# Designing a minibinder against an [RNA-polymerase]-subunit kinase

The target is an [RNA-polymerase]-subunit kinase from Petrosaviidae, possibly one domain of it.

Target sequence: MEHDLAGLSSSPDIKFTEEQVKCYMQQLLSGLQHCHSHGIIHRDIKGANLLVSNEGVLKIADFGLANFKHPENKLPLTSRVVTLWYRPPELLLGSTDYEASVDLWSVGCVFAELFVKKPILQGRTEVEQLHKIF

Starting binder: QIRRLRRRFSNKELKKFFKKVVSGMKKSIKKASKFLKKILKNSDSSSDSETKKEAKRLLKKLKKKTEQIAKFFKKLFKKLL

Predicted starting complex, target first:
């Protein structure tokens, strides 16, 4: 049985041990390193896409959208590539390029979220999100 | 269940992964800085001084943010040790 990390981390009754946090982060970064070494960028790393089994095995979900680099119709330019609260500043400023560092920015946000128990940068708009980063 | 965690993941490996995350976040800030510098040099359109002032202000903040990100994540990492 698998649960998503956002659901688990947001519960006031659930506290991850330090060893659990170490294990989850190492598995996440190892999985991303594997994907990045094959030219795959996930583009939506967040707790809701990180599934954890009862045995503590972490899986990165929702890779179906990860390899789409050049949508022919760019109607939503920058807002569709990464969930707002986990979006790096270059995308917020208007870049449409997909680089592996976008996943690492999101990982940093998830890592902090495990300790703070909530998303650390909760903008309601792209402008507000950019200002919270700064 | 919780105690099934193994010590396979040594502190040395955790430090490597921490450095990778910080490096990636610094790279994002560097890319944002480059983009803002291009805006400042290519102020060809409306040429509104408001946009240039904001870009300069953000550039200053980004340099400080790089140092703050490293310190913030170092504190979080120490909690795992």
């Amino acid at each position: 049985m698998e649960h998503d990390l956002a659901g688990l981390s947001s519960s006031p009754d659930i506290k991850f041990t330090e060893e659990q946090v170490k294990c989850y982060m190492q598995q996440l970064l190892s999985g991303l390193q594997h994907c990045h070494s094959h030219g795959i960028i996930h583009r939506d790393i967040k707790g809701a896409n990180l599934l954890v089994s009862n045995e503590g095995v972490l899986k990165i979900a929702d890779f179906g959208l990860a390899n789409f680099k050049h949508p022919e119709n760019k109607l939503p330019l920058t807002s569709r590539v990464v969930t707002l609260w986990y979006r790096p500043p270059e995308l917020l400023l208007g870049s449409t390029d997909y680089e592996a560092s976008v996943d690492l920015w999101s990982v940093g946000c998830v890592f902090a979220e495990l300790f703070v128990k909530k998303p650390i940068l909760q903008g309601r708009t792209e402008v507000e999100q950019l200002h919270k980063i700064f | 269940q919780i105690r099934r965690l193994r010590r396979r993941f040594s502190n040395k490996e955790l430090k490597k992964f921490f450095k990778k995350v910080v490096s990636g976040m610094k790279k994002s800030i560097k890319k944002a800085s480059k983009f803002l510098k291009k805006i400042l040099k290519n102020s060809d359109s409306s040429s509104d001084s408001e946009t240039k002032k904001e870009a300069k202000r953000l550039l200053k903040k980004l340099k400080k943010k790089t140092e703050q990100i490293a310190k913030f994540f170092k504190k979080l990492f120490k909690k795992l040790l």

All structures and effects on binding here are computed estimates, untested by experiment.

1. Would A32L, K65H and L76I leave binding unaffected? No, predicted binding drops far below the reference, the best design so far, which remains the starting binder. In it, A32 touches target P89 and E90, K65 hydrogen-bonds to the backbone of target I133, and L76 rests on target F111, A112 and F115. The new design cannot be placed reliably. Leucine may crowd position 32, but any of the changes could be responsible.

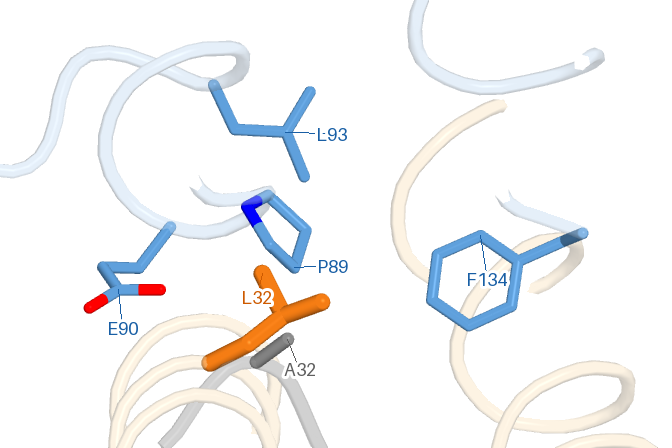
A32L beside target P89, E90, L93 and F134, with the old side chain gray, the new one orange and target residues blue. The close-ups each come from a single predicted structure, whose polar contacts are dashed; the discussion ignores those that don't recur across predictions.

2. What consequence do I2Y, L5I and V21A have for binding? Predicted binding becomes much weaker, and the reference stays. Binder I2 and L5 hardly engage the target, whereas V21, in helix 2, meets target L29. Shrinking that hydrophobic contact is a plausible cause, though no dependable pose emerges to show it.

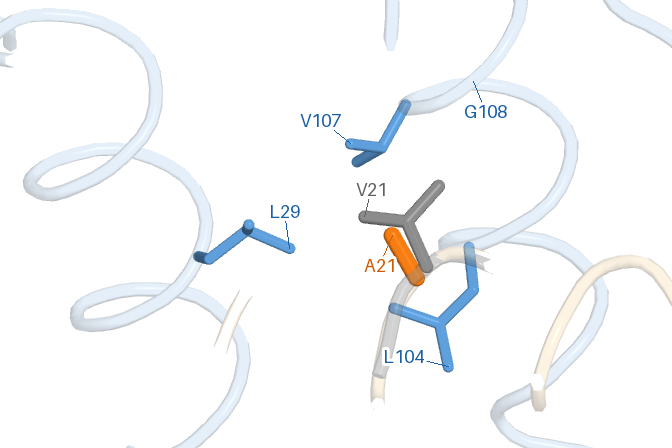
V21A near target L29, L104, V107 and G108.

3. How do L5R, S28Y and L62I alter recognition of the target? Modeled recognition worsens sharply, so none is kept. In the reference, L5 grazes target C23, L62 touches target F134, and S28 hydrogen-bonds to target E90 while lying against W105. Tyrosine may be too large for the serine's place, but the new binding arrangement is uncertain.

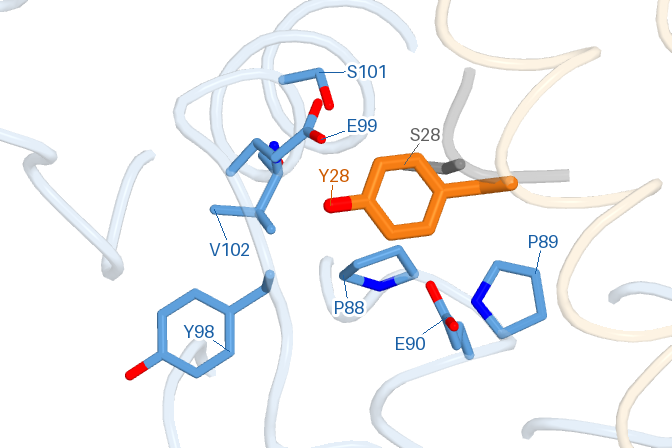
S28Y among target P88, P89, E90 and S101.

4. Could you say whether F9Y, M25F and E54G favor binding? No, they are predicted to be unfavorable and are dropped. Y9 keeps target Q26 and adds K22, F25 meets target W105 and G108 as methionine does, and G54 gives up a faint contact with target H131. These contacts explain little; a rigid ring at 25 or a helix-loosening glycine could be the cost.

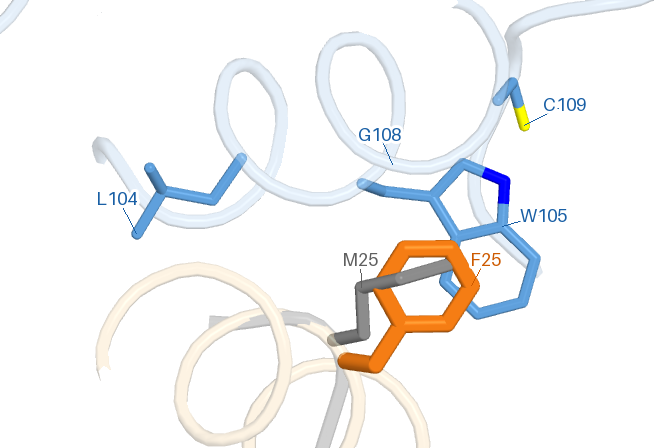
M25F beside target L104, W105, G108 and C109.

5. Is it true that L36R makes no difference to binding? No, predicted binding drops, and leucine stays. Arginine still reaches target L93, but binder L58 loses target F134. This lone change suggests that a charge is poorly suited to that hydrophobic patch.

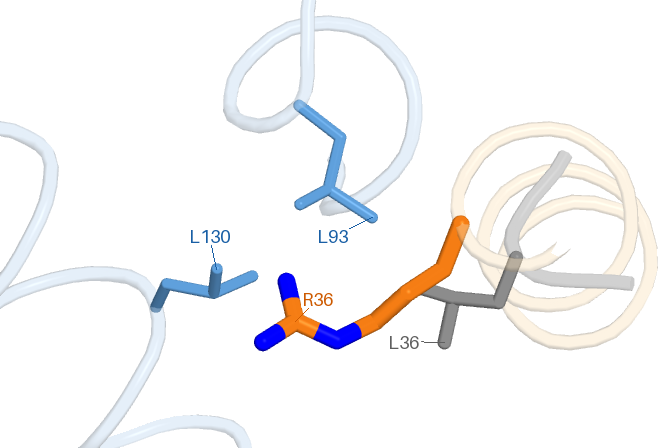
L36R near target L93 and L130.

6. What do Q1L, V21S and M25Y do to binding? Computed binding becomes far weaker, and the reference holds. Binder Q1 has no lasting contact, but V21 touches target L29, and M25 lies on target W105 and G108. Putting hydroxyl groups into both nonpolar contacts may be costly, although there is no trustworthy pose to inspect.

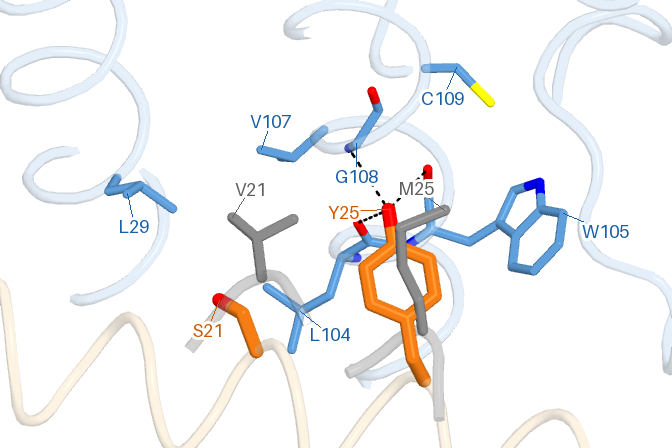
M25Y and V21S with target L29, L104, W105 and G108.

7. How does I29L alter the way the binder recognizes the target? Predicted recognition improves, and this design becomes the reference. Isoleucine at this helix 2 position only grazes target W105, while leucine settles against it. The two side chains are the same size, so the gain probably comes from shape: leucine branches farther from the backbone and also suits a helix better.

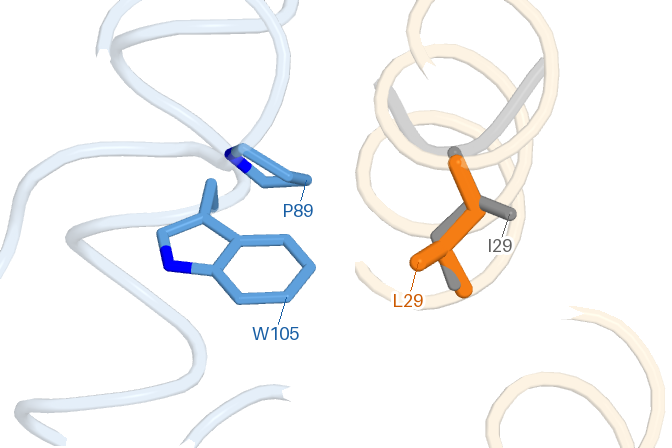
I29L beside target P89 and W105.

8. Are K20R, K31R and A32V favorable for binding? They are predicted to be neutral and are not kept. R20 retains the hydrogen bond to target Q33 and trades target L104 for L29. R31 preserves the salt bridges to target D97 and E99, adding a bond to the D97 backbone. V32 extends from target P89 to E90 and L93. Extra contacts need not improve a design.

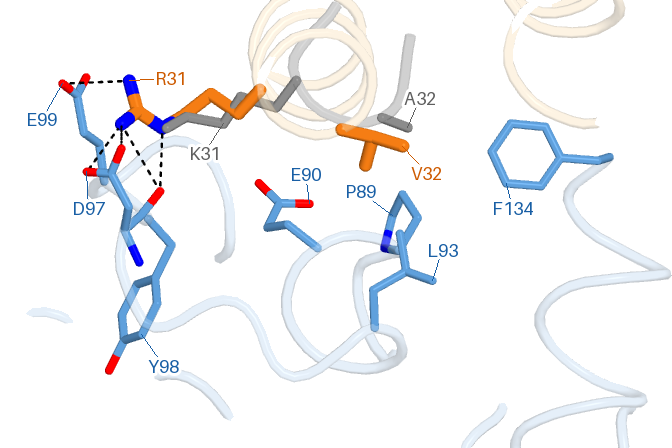
K31R and A32V with target P89, E90, L93, D97 and E99.

9. Would K61R leave binding unaffected? Yes, predicted binding is essentially the same, and the reference stays. Arginine lies against target F134 as lysine does and adds a hydrogen bond to its backbone. That bond may merely replace one with water.

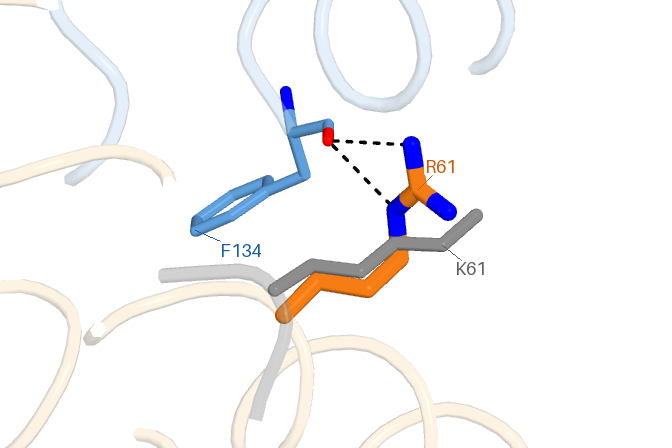
K61R beside target F134.

10. What consequence does E54L have for binding? Practically none is predicted, so glutamate remains. Either side chain only brushes target H131, which suggests that this helix 3 position is too peripheral for a hydrophobic residue to gain much.

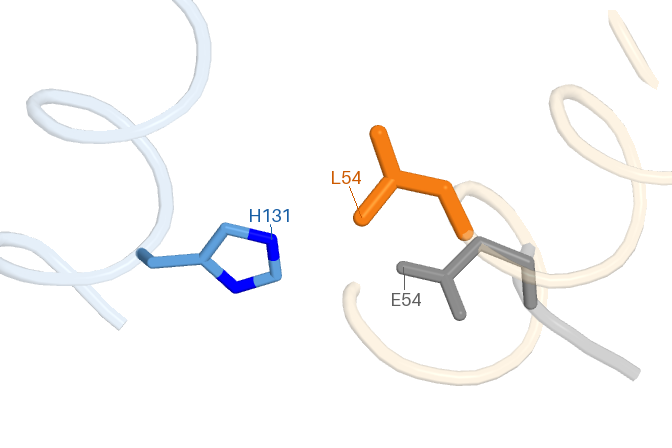
E54L near target H131.

11. How do F17Q, K61R and L62A affect recognition? Modeled recognition improves, and all three enter the reference. Q17 keeps phenylalanine's contact with target L29 and adds a hydrogen bond to target Q33. R61 bonds to the backbone of target F134, which the smaller A62 still touches and binder L29 now reaches. Since K61R alone is neutral, the gain probably involves a polar partner for Q33, more room around F134, or both.

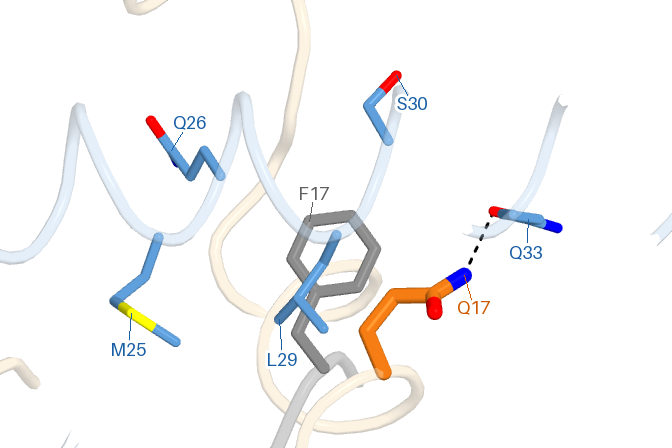
F17Q among target Q26, L29, S30 and Q33.

12. Could you say whether E13K, K27L and L76V help binding? No, they are predicted to weaken it and are set aside. K13 gains target Q26, but L27 cannot form lysine's salt bridge to target E99, and the shorter V76 loses target A112. Binder Q17 also shifts its hydrogen bond from target Q33 to S30. Any of these losses could matter.

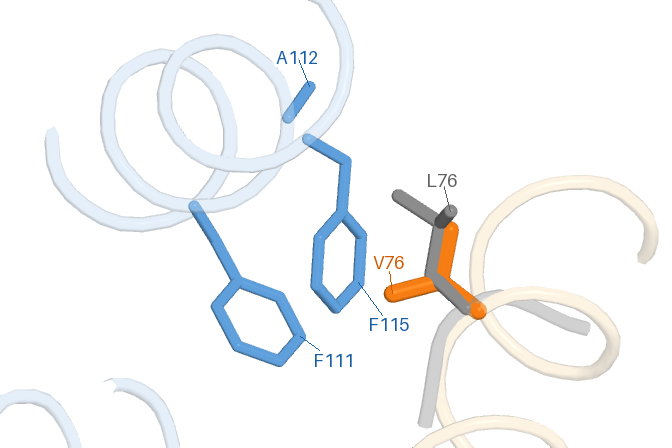
L76V beside target F111, A112 and F115.

13. Is it true that S28R, A32M and K79M leave binding as it is? No, predicted binding falls steeply, and the reference stands. R28 replaces serine's hydrogen bond to target E90 with a salt bridge, M32 spreads from target P89 to E90, L93 and F134, and M79 stays on target F115. Elsewhere, binder E54 loses target H131, and F9 its backbone bond to target Q26. Bulk at 28 and 32 may push the binder out of position.

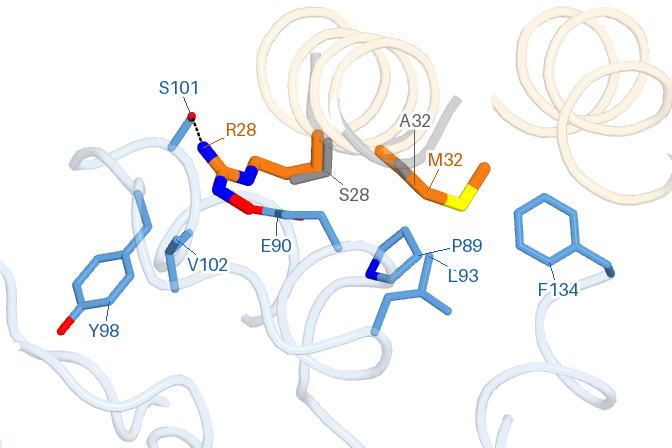
S28R and A32M with target P89, E90, L93, S101 and F134.

14. What does F18L do to binding? Expected binding is about the same, so phenylalanine stays. Leucine keeps the contact with target F111 and adds target L29. Apparently either an aromatic or an aliphatic side chain can serve this hydrophobic spot.

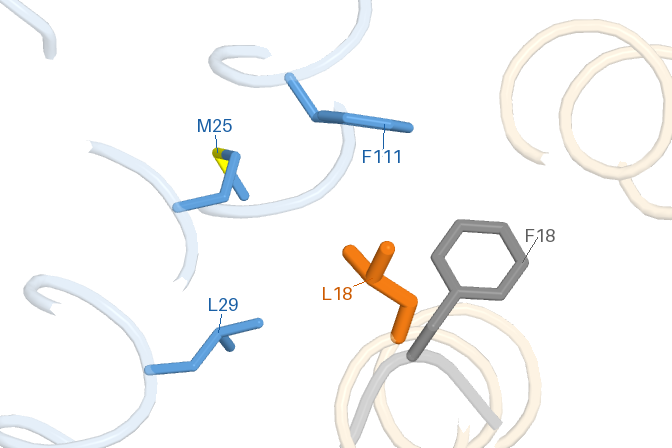
F18L near target M25, L29 and F111.

15. How do Q17S, A32I and F35T alter recognition? Predicted recognition worsens greatly, and none is carried forward. S17 loses the hydrogen bond to target Q33, and T35 gives up phenylalanine's hold on target L93 and S95. I32 reaches beyond target P89 to E90, L93 and F134, while binder L36 comes off L93. Crowding at 32 and lost coverage at 35 are both plausible causes.

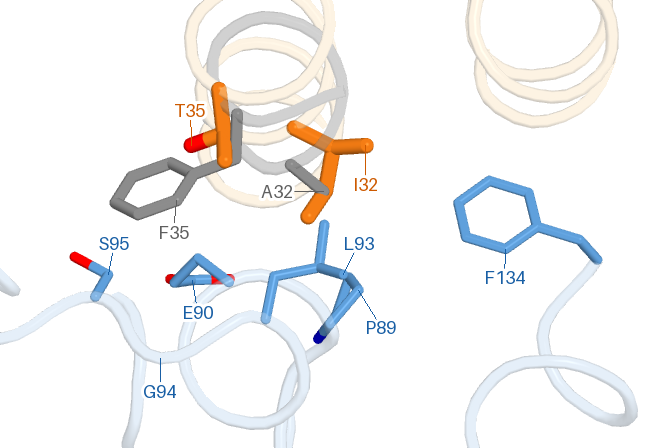
A32I and F35T with target P89, E90, L93 and S95.

16. Would you call F9R, K20Y and F77I favorable for binding? They are predicted neither to help nor to harm, and the reference is unchanged. R9 loses target Q26 and S30, but binder S10 picks up hydrogen bonds to Q26. Y20, replacing a barely engaged lysine, bonds to target H36 and rests on L104. Position 77 still just skims target F111. Gains and losses may cancel.

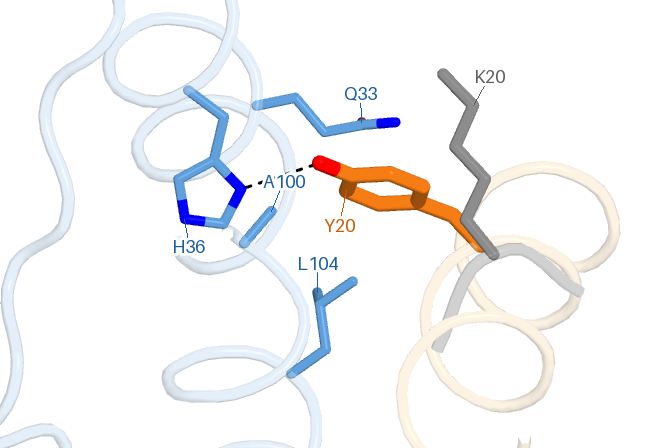
K20Y near target Q33, H36, A100 and L104.

17. Would binding be unaffected by F9Y, E13Y and I69S? No, computed binding drops, and the changes are discarded. Y13 gains target Q26 and a hydrogen bond to Q33, but Y9 loses target Q26 and S30, and S69 no longer reaches target W105. Replacing the hydrophobic isoleucine beside that tryptophan with a small polar residue may contribute to the drop.

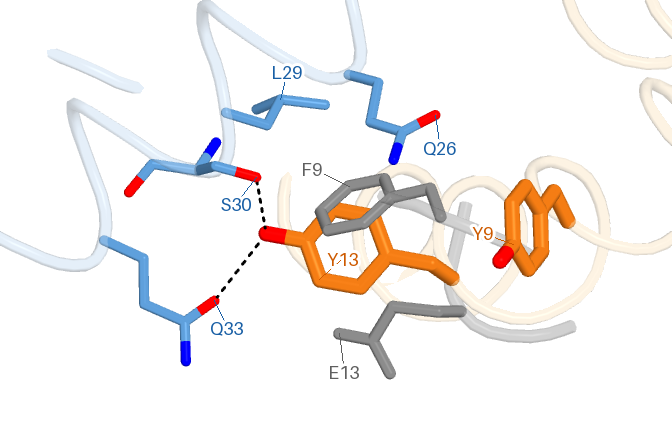
F9Y and E13Y near target Q26, S30 and Q33, with the old binder laid onto the new pose.

18. What consequence do Q17H, L29M and F35M have for binding? Predicted binding becomes stronger, making this the reference. H17 lies against target L29 and Q33 without glutamine's hydrogen bond, and M29 keeps target W105 and F134. M35 adds target E90 to L93 and S95, while binder L36 gains target F134. Flexible methionines may fit this surface more closely, though no single change can be credited.

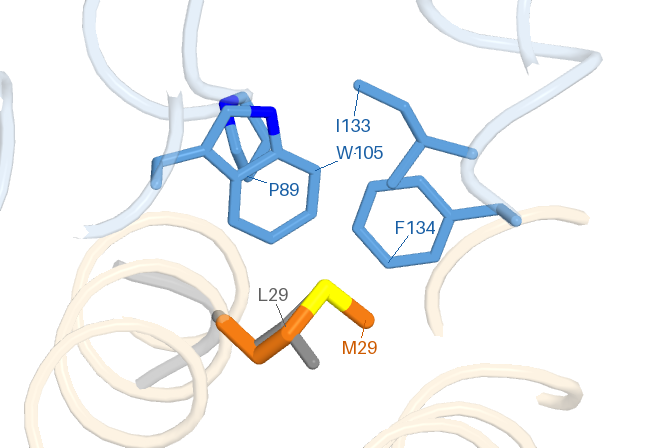
L29M among target P89, W105, I133 and F134.

Design 18 is the best overall, with a confidently modeled interface and predicted binding far better than at the start. It carries F17H, I29M, F35M, K61R and L62A.

Final binder: QIRRLRRRFSNKELKKHFKKVVSGMKKSMKKASKMLKKILKNSDSSSDSETKKEAKRLLKRAKKKTEQIAKFFKKLFKKLL

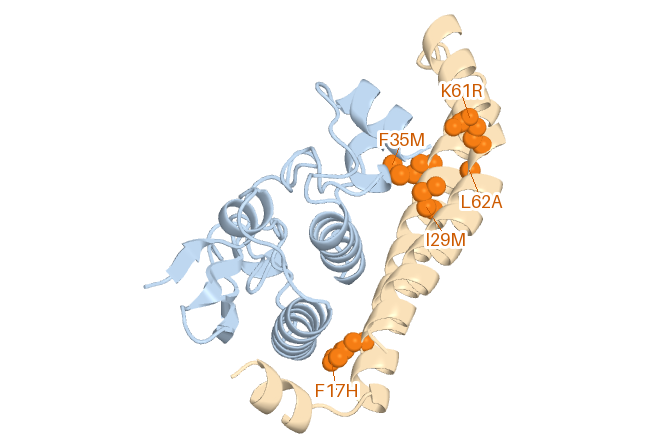
The whole final complex, with the target pale blue, the binder pale orange and side chains that differ from the start as orange spheres.

The predictions favor a mostly hydrophobic face on binder helices 2 and 3. Target W105 is covered by binder M25, I69 and a leucine or methionine at 29, where I29L is the only gain traced to a single change. Target L93 and F134 take nonpolar side chains at binder 35, 36, 58 and 62, with alanine enough at 62. Binder V21 meets target L29, while L76 and L80 cover target F111 and F115.

Among polar contacts, the favored designs keep a small serine at 28 for target E90 and lysines at 27 and 31 near target D97 and E99. Glutamine or histidine at 17 suits target Q33.

The predictions argue against arginine at binder 36. Less firmly, because these changes come in groups, they also disfavor large residues at 28, anything bigger than valine at 32, aromatic rings at 25, smaller residues at 21 or 69, threonine at 35, and isoleucine or valine at 76.